# Side-chain replacements in a minibinder against TsaE

The site on TsaE, a tRNA threonylcarbamoyladenosine biosynthesis protein from Chromatiales, poses a problem of mixed chemistry. An exposed strand offers backbone hydrogen bonds, while the loops and helices around it set aromatic and aliphatic side chains among charged ones. A binder has to cover the nonpolar surface while leaving the polar groups a partner or access to water.

Target sequence: MSESTTVSIAVTDDAAMRALGAQLGRHCPIGGCVYLVGELGAGKTTLVRGLIQSLGYNGAVKSPTFTIMEPYDLGDREIYHLDLYRLADPEELEYLGIRDYLGDTALLLVEWPNLGAGVVPDPDLRVEIAYDGAARRVDLVAVTEAGHAAVRQFS

Starting binder, 68 residues: DKEEIEKEFKKIKKELLKLYSDEEGVEVFLEKAKEFEIKSGKKYILFQIKLKTKNHSHIFIIILPIKQ

Predicted structure:
């Protein structure tokens, strides 16, 4: 049975955003797609960094603005961090082979997903980050059953 | 075009070396480059770049337009 679920979380600083990412990493489906939605500087990359590092990546996660995709091989799963901010045409993504990443142990984390509309996979979970003064409000919006399972861990 | 690929890779490498200047033993390798054209006729280069530090390696995928 599929249903829409939203959980709202107040996030006070960078450390809290990294911690939220870590919690998502523990509860996201092994093979899924997460959209990260928010304005520049809202905290999308900070959340991604927390998620990736919580799953065992010990290197620096610097996420240069000129990259479109950063794969992370963690042994028992793969994470693909896509940042579509600079994307001019969604067709560019066809040449990444993005459709091939959905079928197994790969988790897709997509920033600026609207710029890849028609090519990026539909999400299991949308993470919507909005400014709330100096803090942030994060809405976890479940889309699929796997997304619902992940979001329920926060309620 | 090999010459344009080499030119653009050198720019990317310079930026990556600057970004990772606080890491030890940084090396940057071009693993693959592929030119492609989308339906509109616009042309691009896809770069797959490996960056190695003393203890880690990392992959960057970059797509840049071709100006000509």
């Amino acid at each position: 049975m599929s249903e829409s679920t939203t959980v709202s979380i107040a996030v006070t600083d960078d450390a809290a955003m990294r911690a939220l990412g870590a919690q998502l990493g523990r509860h996201c489906p092994i093979g899924g797609c997460v959209y990260l939605v928010g304005e520049l500087g809202a905290g999308k990359t900070t959340l991604v960094r927390g998620l990736i590092q919580s799953l065992g990546y010990n290197g620096a996660v610097k996420s240069p603005t000129f990259t479109i995709m950063e794969p992370y091989d963690l042994g028992d799963r793969e994470i693909y961090h896509l940042d579509l901010y600079r994307l001019a045409d969604p067709e560019e993504l066809e040449y990444l082979g993005i459709r091939d990443y959905l079928g197994d142990t790969a988790l897709l984390l997509v920033e600026w997903p609207n710029l890849g509309a028609g090519v990026v996979p539909d999400p299991d979970l949308r993470v919507e980050i909005a400014y709330d003064g100096a803090a942030r409000r994060v809405d976890l919006v479940a889309v699929t059953e796997a997304g619902h399972a992940a979001v329920r861990q926060f309620s | 075009d090999k010459e344009e690929i080499e030119k653009e890779f050198k720019k990317i490498k310079k930026e990556l070396l600057k970004l990772y200047s606080d890491e030890e033993g940084v090396e940057v390798f071009l693993e693959k480059a592929k030119e492609f054209e989308i339906k509109s006729g616009k042309k691009y280069i896809l770069f797959q770049i490996k960056l190695k530090t003393k203890n880690h390696s990392h992959i960057f995928i970059i797509i840049l337009p071709i100006k000509q």

All structures and binding effects described here come from computation, and none has been measured.

In the starting model, the binder's third strand pairs with the target strand at Ile68 and Met69. Its first helix lies against the target loop carrying Lys62, Pro64 and Phe66, and its first strand meets target Glu91, Glu92 and Tyr95. Each mutant is made from and compared with the current lead, initially this design.

## E15F and F60K

Together, E15F and F60K score far below the starting design. Binder Glu15 originally rests on target Phe66, and binder Phe60 on target Pro64, Thr67 and Glu70; the mutant cannot be placed reliably. Exchanging an interface ring for a charge is a plausible cost, but neither replacement is tested alone.

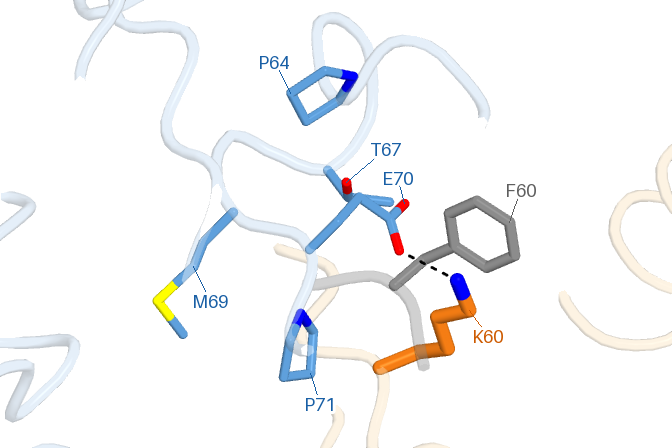
F60K beside target Pro64, Thr67, Met69, Glu70 and Pro71, with the old side chain gray, the new one orange and target residues blue. In every panel, a dashed line is a polar contact in that particular model; only those that persist from model to model count as bonds in the text.

## L16W

L16W is predicted to be strongly deleterious. Leu16, in the binder's first helix, lies against target Phe66, and with tryptophan there is no dependable model of the complex. The indole may be too large for the space between helix and loop.

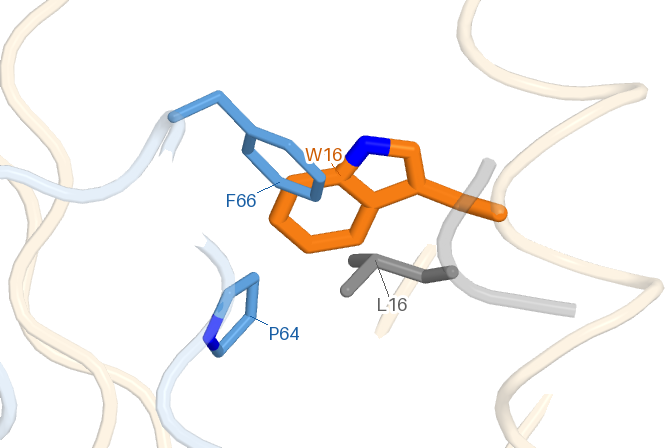
L16W overlaid on the earlier design's pose, with target Pro64 and Phe66.

## L19A

The L19A mutant scores about level with the current lead and is not kept. Binder Leu19 contacts target Lys62 and Pro64 and makes a backbone hydrogen bond to the lysine, whereas alanine only grazes both. These helix contacts apparently contribute little.

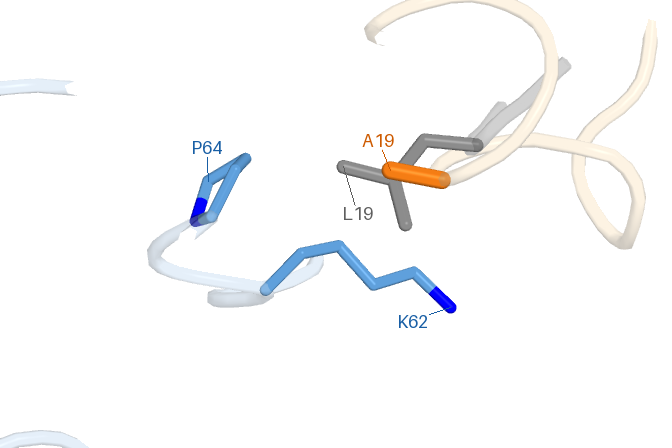
L19A with target Lys62 and Pro64.

## I38L

I38L is predicted to be beneficial and is carried forward. In the binder's first strand, Ile38 touches target Asp89 and Glu91. Leucine keeps both and reaches target Glu92 and Tyr95, although binder Phe36 loses its contact with Glu92. Moving the branch point away from the backbone seems to fit the same nonpolar volume better against this helix.

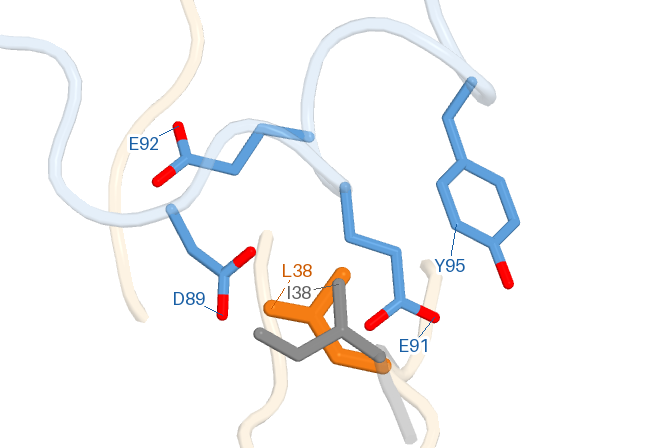
I38L with target Asp89, Glu91, Glu92 and Tyr95.

## I61Y

The I61Y mutant scores above the current lead and takes its place. Binder position 61 retains its backbone hydrogen bonds with target Ile68 and Met69 and its packing against Met69 and Leu96. Tyrosine trades side-chain contact with target Ile68 for Pro71 and forms a hydrogen bond to target Tyr101. Either the broader ring or its hydroxyl could account for the gain.

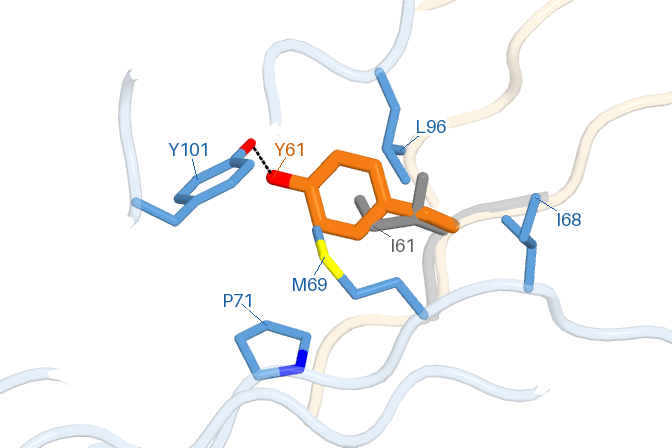
I61Y with target Ile68, Met69, Pro71, Leu96 and Tyr101.

## I59Y

I59Y is predicted to be neutral, so isoleucine stays. Either side chain at this position in the binder's third strand lies on target Pro71, and the larger ring finds no additional partner.

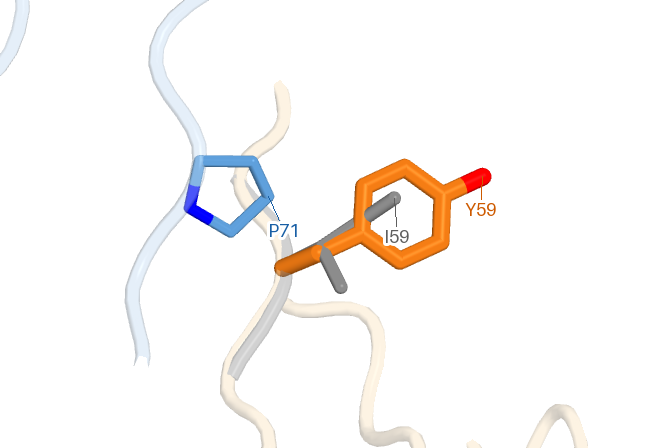
I59Y beside target Pro71.

## E37D and S57R

Combining E37D with S57R puts the mutant far below the current lead. Binder residue 37 keeps its backbone hydrogen bond to target Tyr95, and binder residue 57 still only brushes target Tyr57. Nearby, binder His58 loses its hydrogen bond to target Glu70. That loss or aspartate's low preference for strands may contribute, but the contacts do not clearly explain so large a drop or single out either replacement.

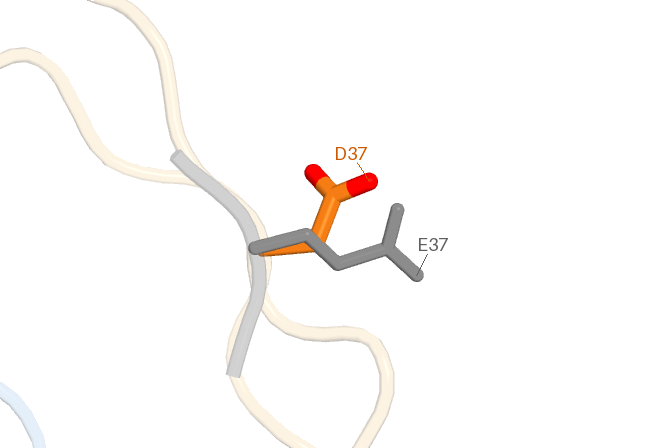
E37D, with no target residue close enough to be drawn.

## I59V

With I59V the score is essentially unchanged, and the current lead stands. Binder Val59 still reaches target Pro71. Since valine, isoleucine and tyrosine fare alike, this contact appears insensitive to size over that range.

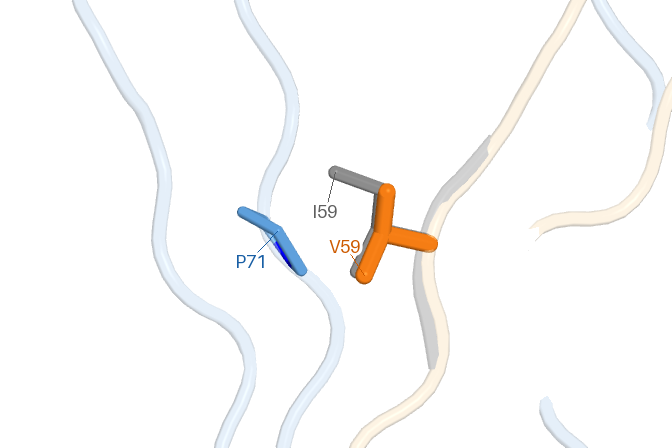
I59V beside target Pro71.

## H56F and I62V

The pair H56F and I62V is predicted to be beneficial, and both enter the current lead. In a binder loop, Phe56 extends histidine's contact with target Gly59 to Ala60. Binder Val62 holds isoleucine's contacts with target Phe66 and Thr67, and binder Ile12 now also meets Phe66. Wider loop coverage or a closer fit around Phe66 could be responsible; the two effects cannot be separated.

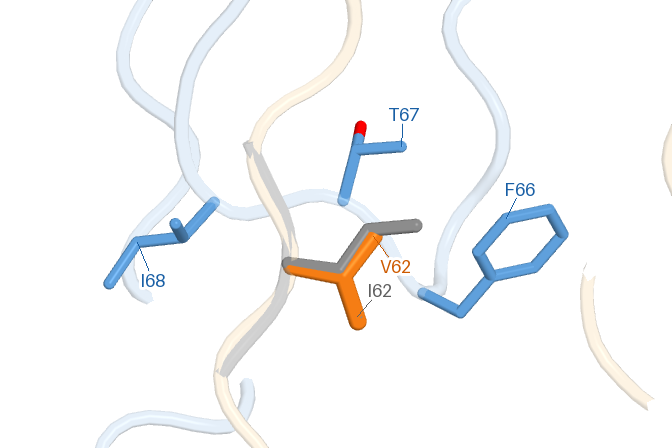
I62V with target Phe66, Thr67 and Ile68.

## E37M and I63F

E37M with I63F scores far below the current lead. Beforehand, binder Glu37 makes a backbone hydrogen bond to target Tyr95, and binder Ile63 sits against target Ile68 and Glu92. The mutant yields no trustworthy binding geometry. A phenyl ring might crowd this part of the third strand, though the methionine could also be at fault.

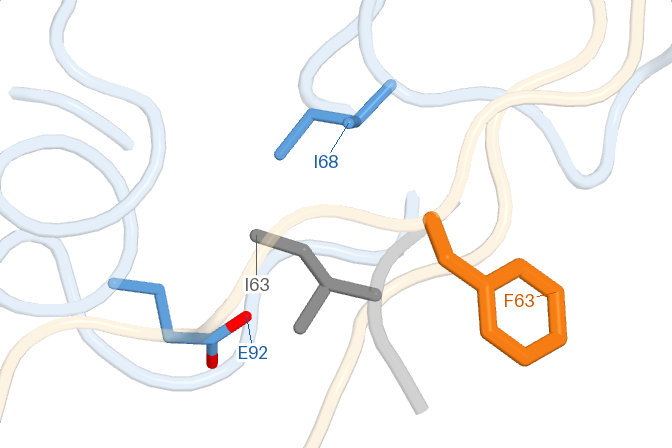
I63F overlaid on the earlier design's pose, with target Ile68 and Glu92.

## E23Q

The prediction for E23Q is neutral, and it is not adopted. This binder loop residue hardly reaches target Ala60, with or without its charge. The backbone hydrogen bond from binder Leu19 to target Lys62 disappears, again at no evident cost.

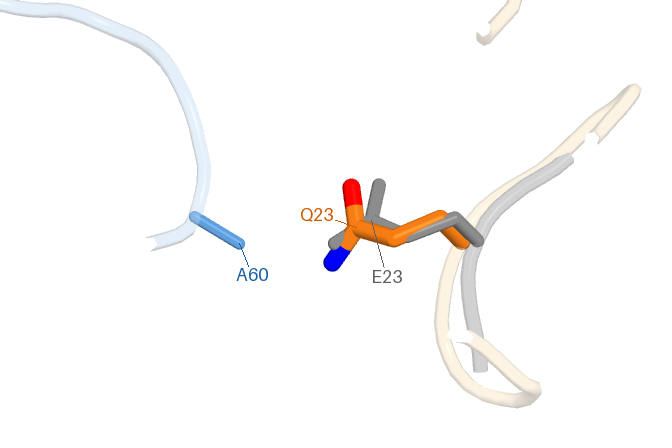
E23Q near target Ala60.

## F60S and Y61A

Making F60S and Y61A together is predicted to be strongly deleterious. Binder Ser60 keeps target Thr67 and forms a hydrogen bond to Glu70, but gives up the ring's packing on Pro64 and Glu70. Binder Ala61 loses the backbone pairing and the contact with target Pro71, and only skims Met69 and Leu96.

The changes spread: binder Leu38 and Tyr44 lose their interactions with target Glu92, while binder Tyr20 and Glu23 settle against target Ala60. This suggests that removing both rings lets the binder shift on the site.

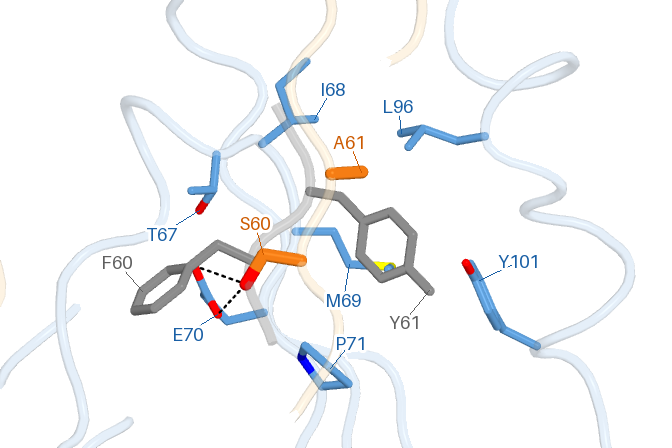
Y61A and F60S with target Thr67 through Pro71, Leu96 and Tyr101.

## L16Q

L16Q scores far below the current lead. Binder Gln16 abandons leucine's contact with target Phe66 and scarcely meets Thr67. Binder Phe60 also loses target Pro64, and binder Val62 loses target Thr67. Taken with L16W, this suggests that position 16 needs both nonpolar character and moderate size.

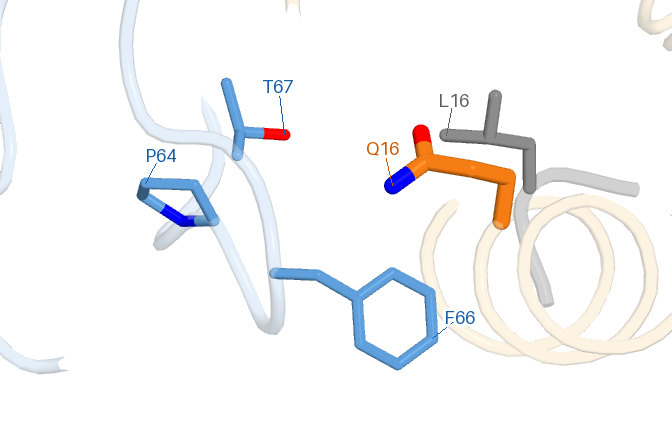
L16Q with target Pro64, Phe66 and Thr67.

## L38W and F56M

A large deleterious effect is predicted for L38W with F56M. Binder Trp38 keeps target Glu91, Glu92 and Tyr95 but loses Asp89, and binder Lys39 loses both its packing and its backbone hydrogen bond with Glu91. Binder Met56 touches target Gly59 and Ala60, as phenylalanine does. The indole may displace the adjoining binder loop, but a cost from methionine cannot be excluded.

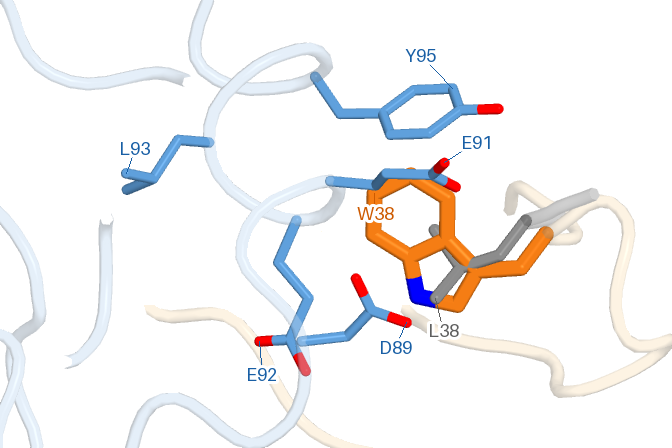
L38W with target Asp89, Glu91, Glu92, Leu93 and Tyr95.

## V62E

The V62E mutant scores below the current lead. Binder Val62 contacts target Phe66 and Thr67, whereas glutamate retains only Phe66. A carboxylate beside that ring probably sheds water without gaining a compensating partner, a cost that valine and isoleucine avoid.

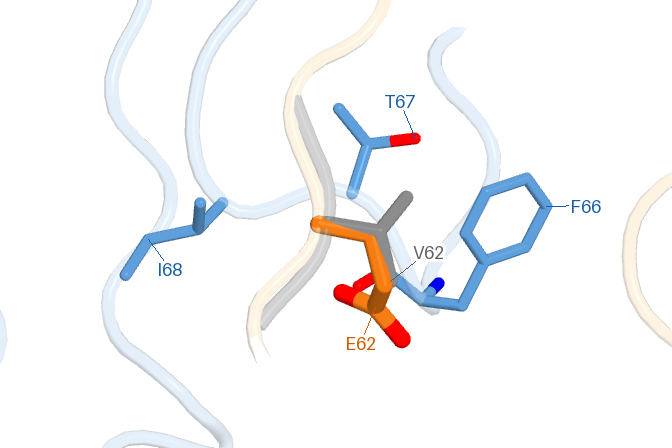
V62E with target Phe66, Thr67 and Ile68.

## Y61N

Y61N is predicted to be deleterious. Binder Asn61 loses the backbone pairing with target Ile68 and Met69 and has only marginal contact with Thr67, Met69 and Leu96. New interactions elsewhere, including a salt bridge from binder Glu23 to target Lys62, do not compensate. A substantial hydrophobic side chain seems to help hold the two strands together.

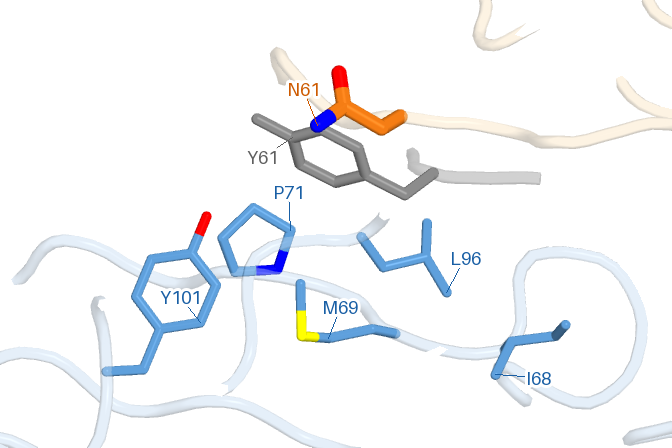
Y61N with target Ile68, Met69, Pro71, Leu96 and Tyr101.

## K39R

K39R scores on a par with the current lead, which keeps lysine. Both residues in this binder loop lie against target Glu91 and make a backbone hydrogen bond to it, so charge and contacts are conserved.

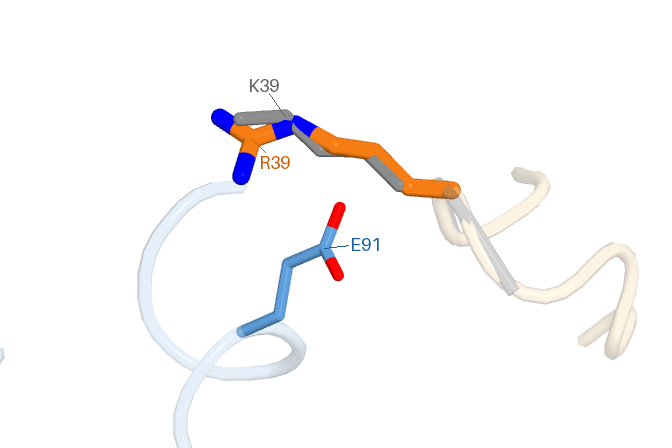
K39R beside target Glu91.

## Y61F

Y61F is predicted to be neutral, and tyrosine is retained. Binder Phe61 preserves the strand pairing and the contacts with target Met69, Pro71 and Leu96. The hydrogen bond to target Tyr101 is already absent from the current lead's model, and the earlier gain from I61Y most likely comes from the ring rather than the hydroxyl.

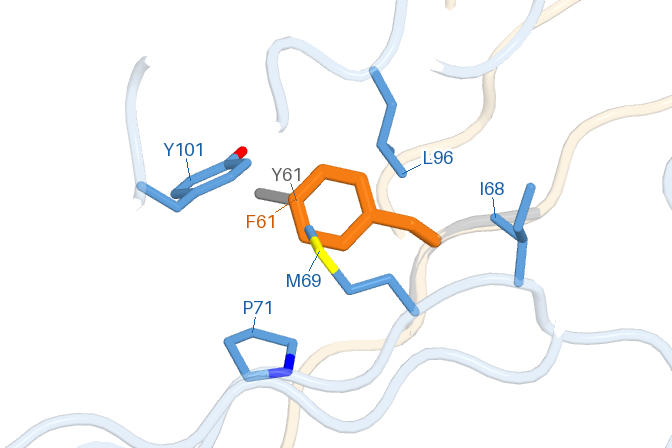
Y61F with target Ile68, Met69, Pro71, Leu96 and Tyr101.

## I38L, H56F, I61Y and I62V combined

The best design carries these four replacements. It scores far above the starting design, and its interface is predicted with confidence.

Final sequence: DKEEIEKEFKKIKKELLKLYSDEEGVEVFLEKAKEFELKSGKKYILFQIKLKTKNFSHIFYVILPIKQ

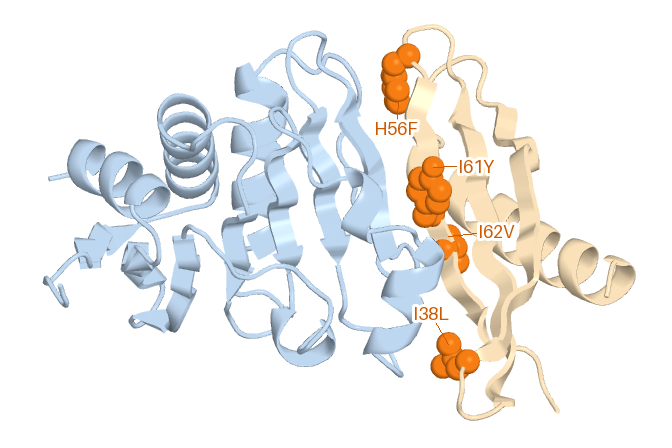
The whole final complex, with the target pale blue, the binder pale orange and side chains that differ from the start shown as orange spheres.

The predictions favor a binder strand paired with target Ile68 and Met69 and supported by closely fitted nonpolar side chains. Binder position 61 does best with an aromatic ring, tyrosine or phenylalanine, over target Met69, Pro71 and Leu96. Around target Phe66, the models favor leucine at binder position 16 and an aliphatic residue at 62. Leucine at binder position 38 suits the target helix bearing Glu92 and Tyr95. Binder Phe56 and Val62 are supported as an improvement only jointly, and the case for keeping binder Phe60 and Ile63 also rests on double mutants.

Binder positions 19, 23, 39 and 59 tolerate the replacements tried, without predicted gain. The predictions argue against a small polar residue at binder position 61, a carboxylate at 62, and a polar or very bulky side chain at 16. Less certainly, because each comes with a second replacement, they also discourage tryptophan at 38, phenylalanine at 63 and removal of the ring at 60.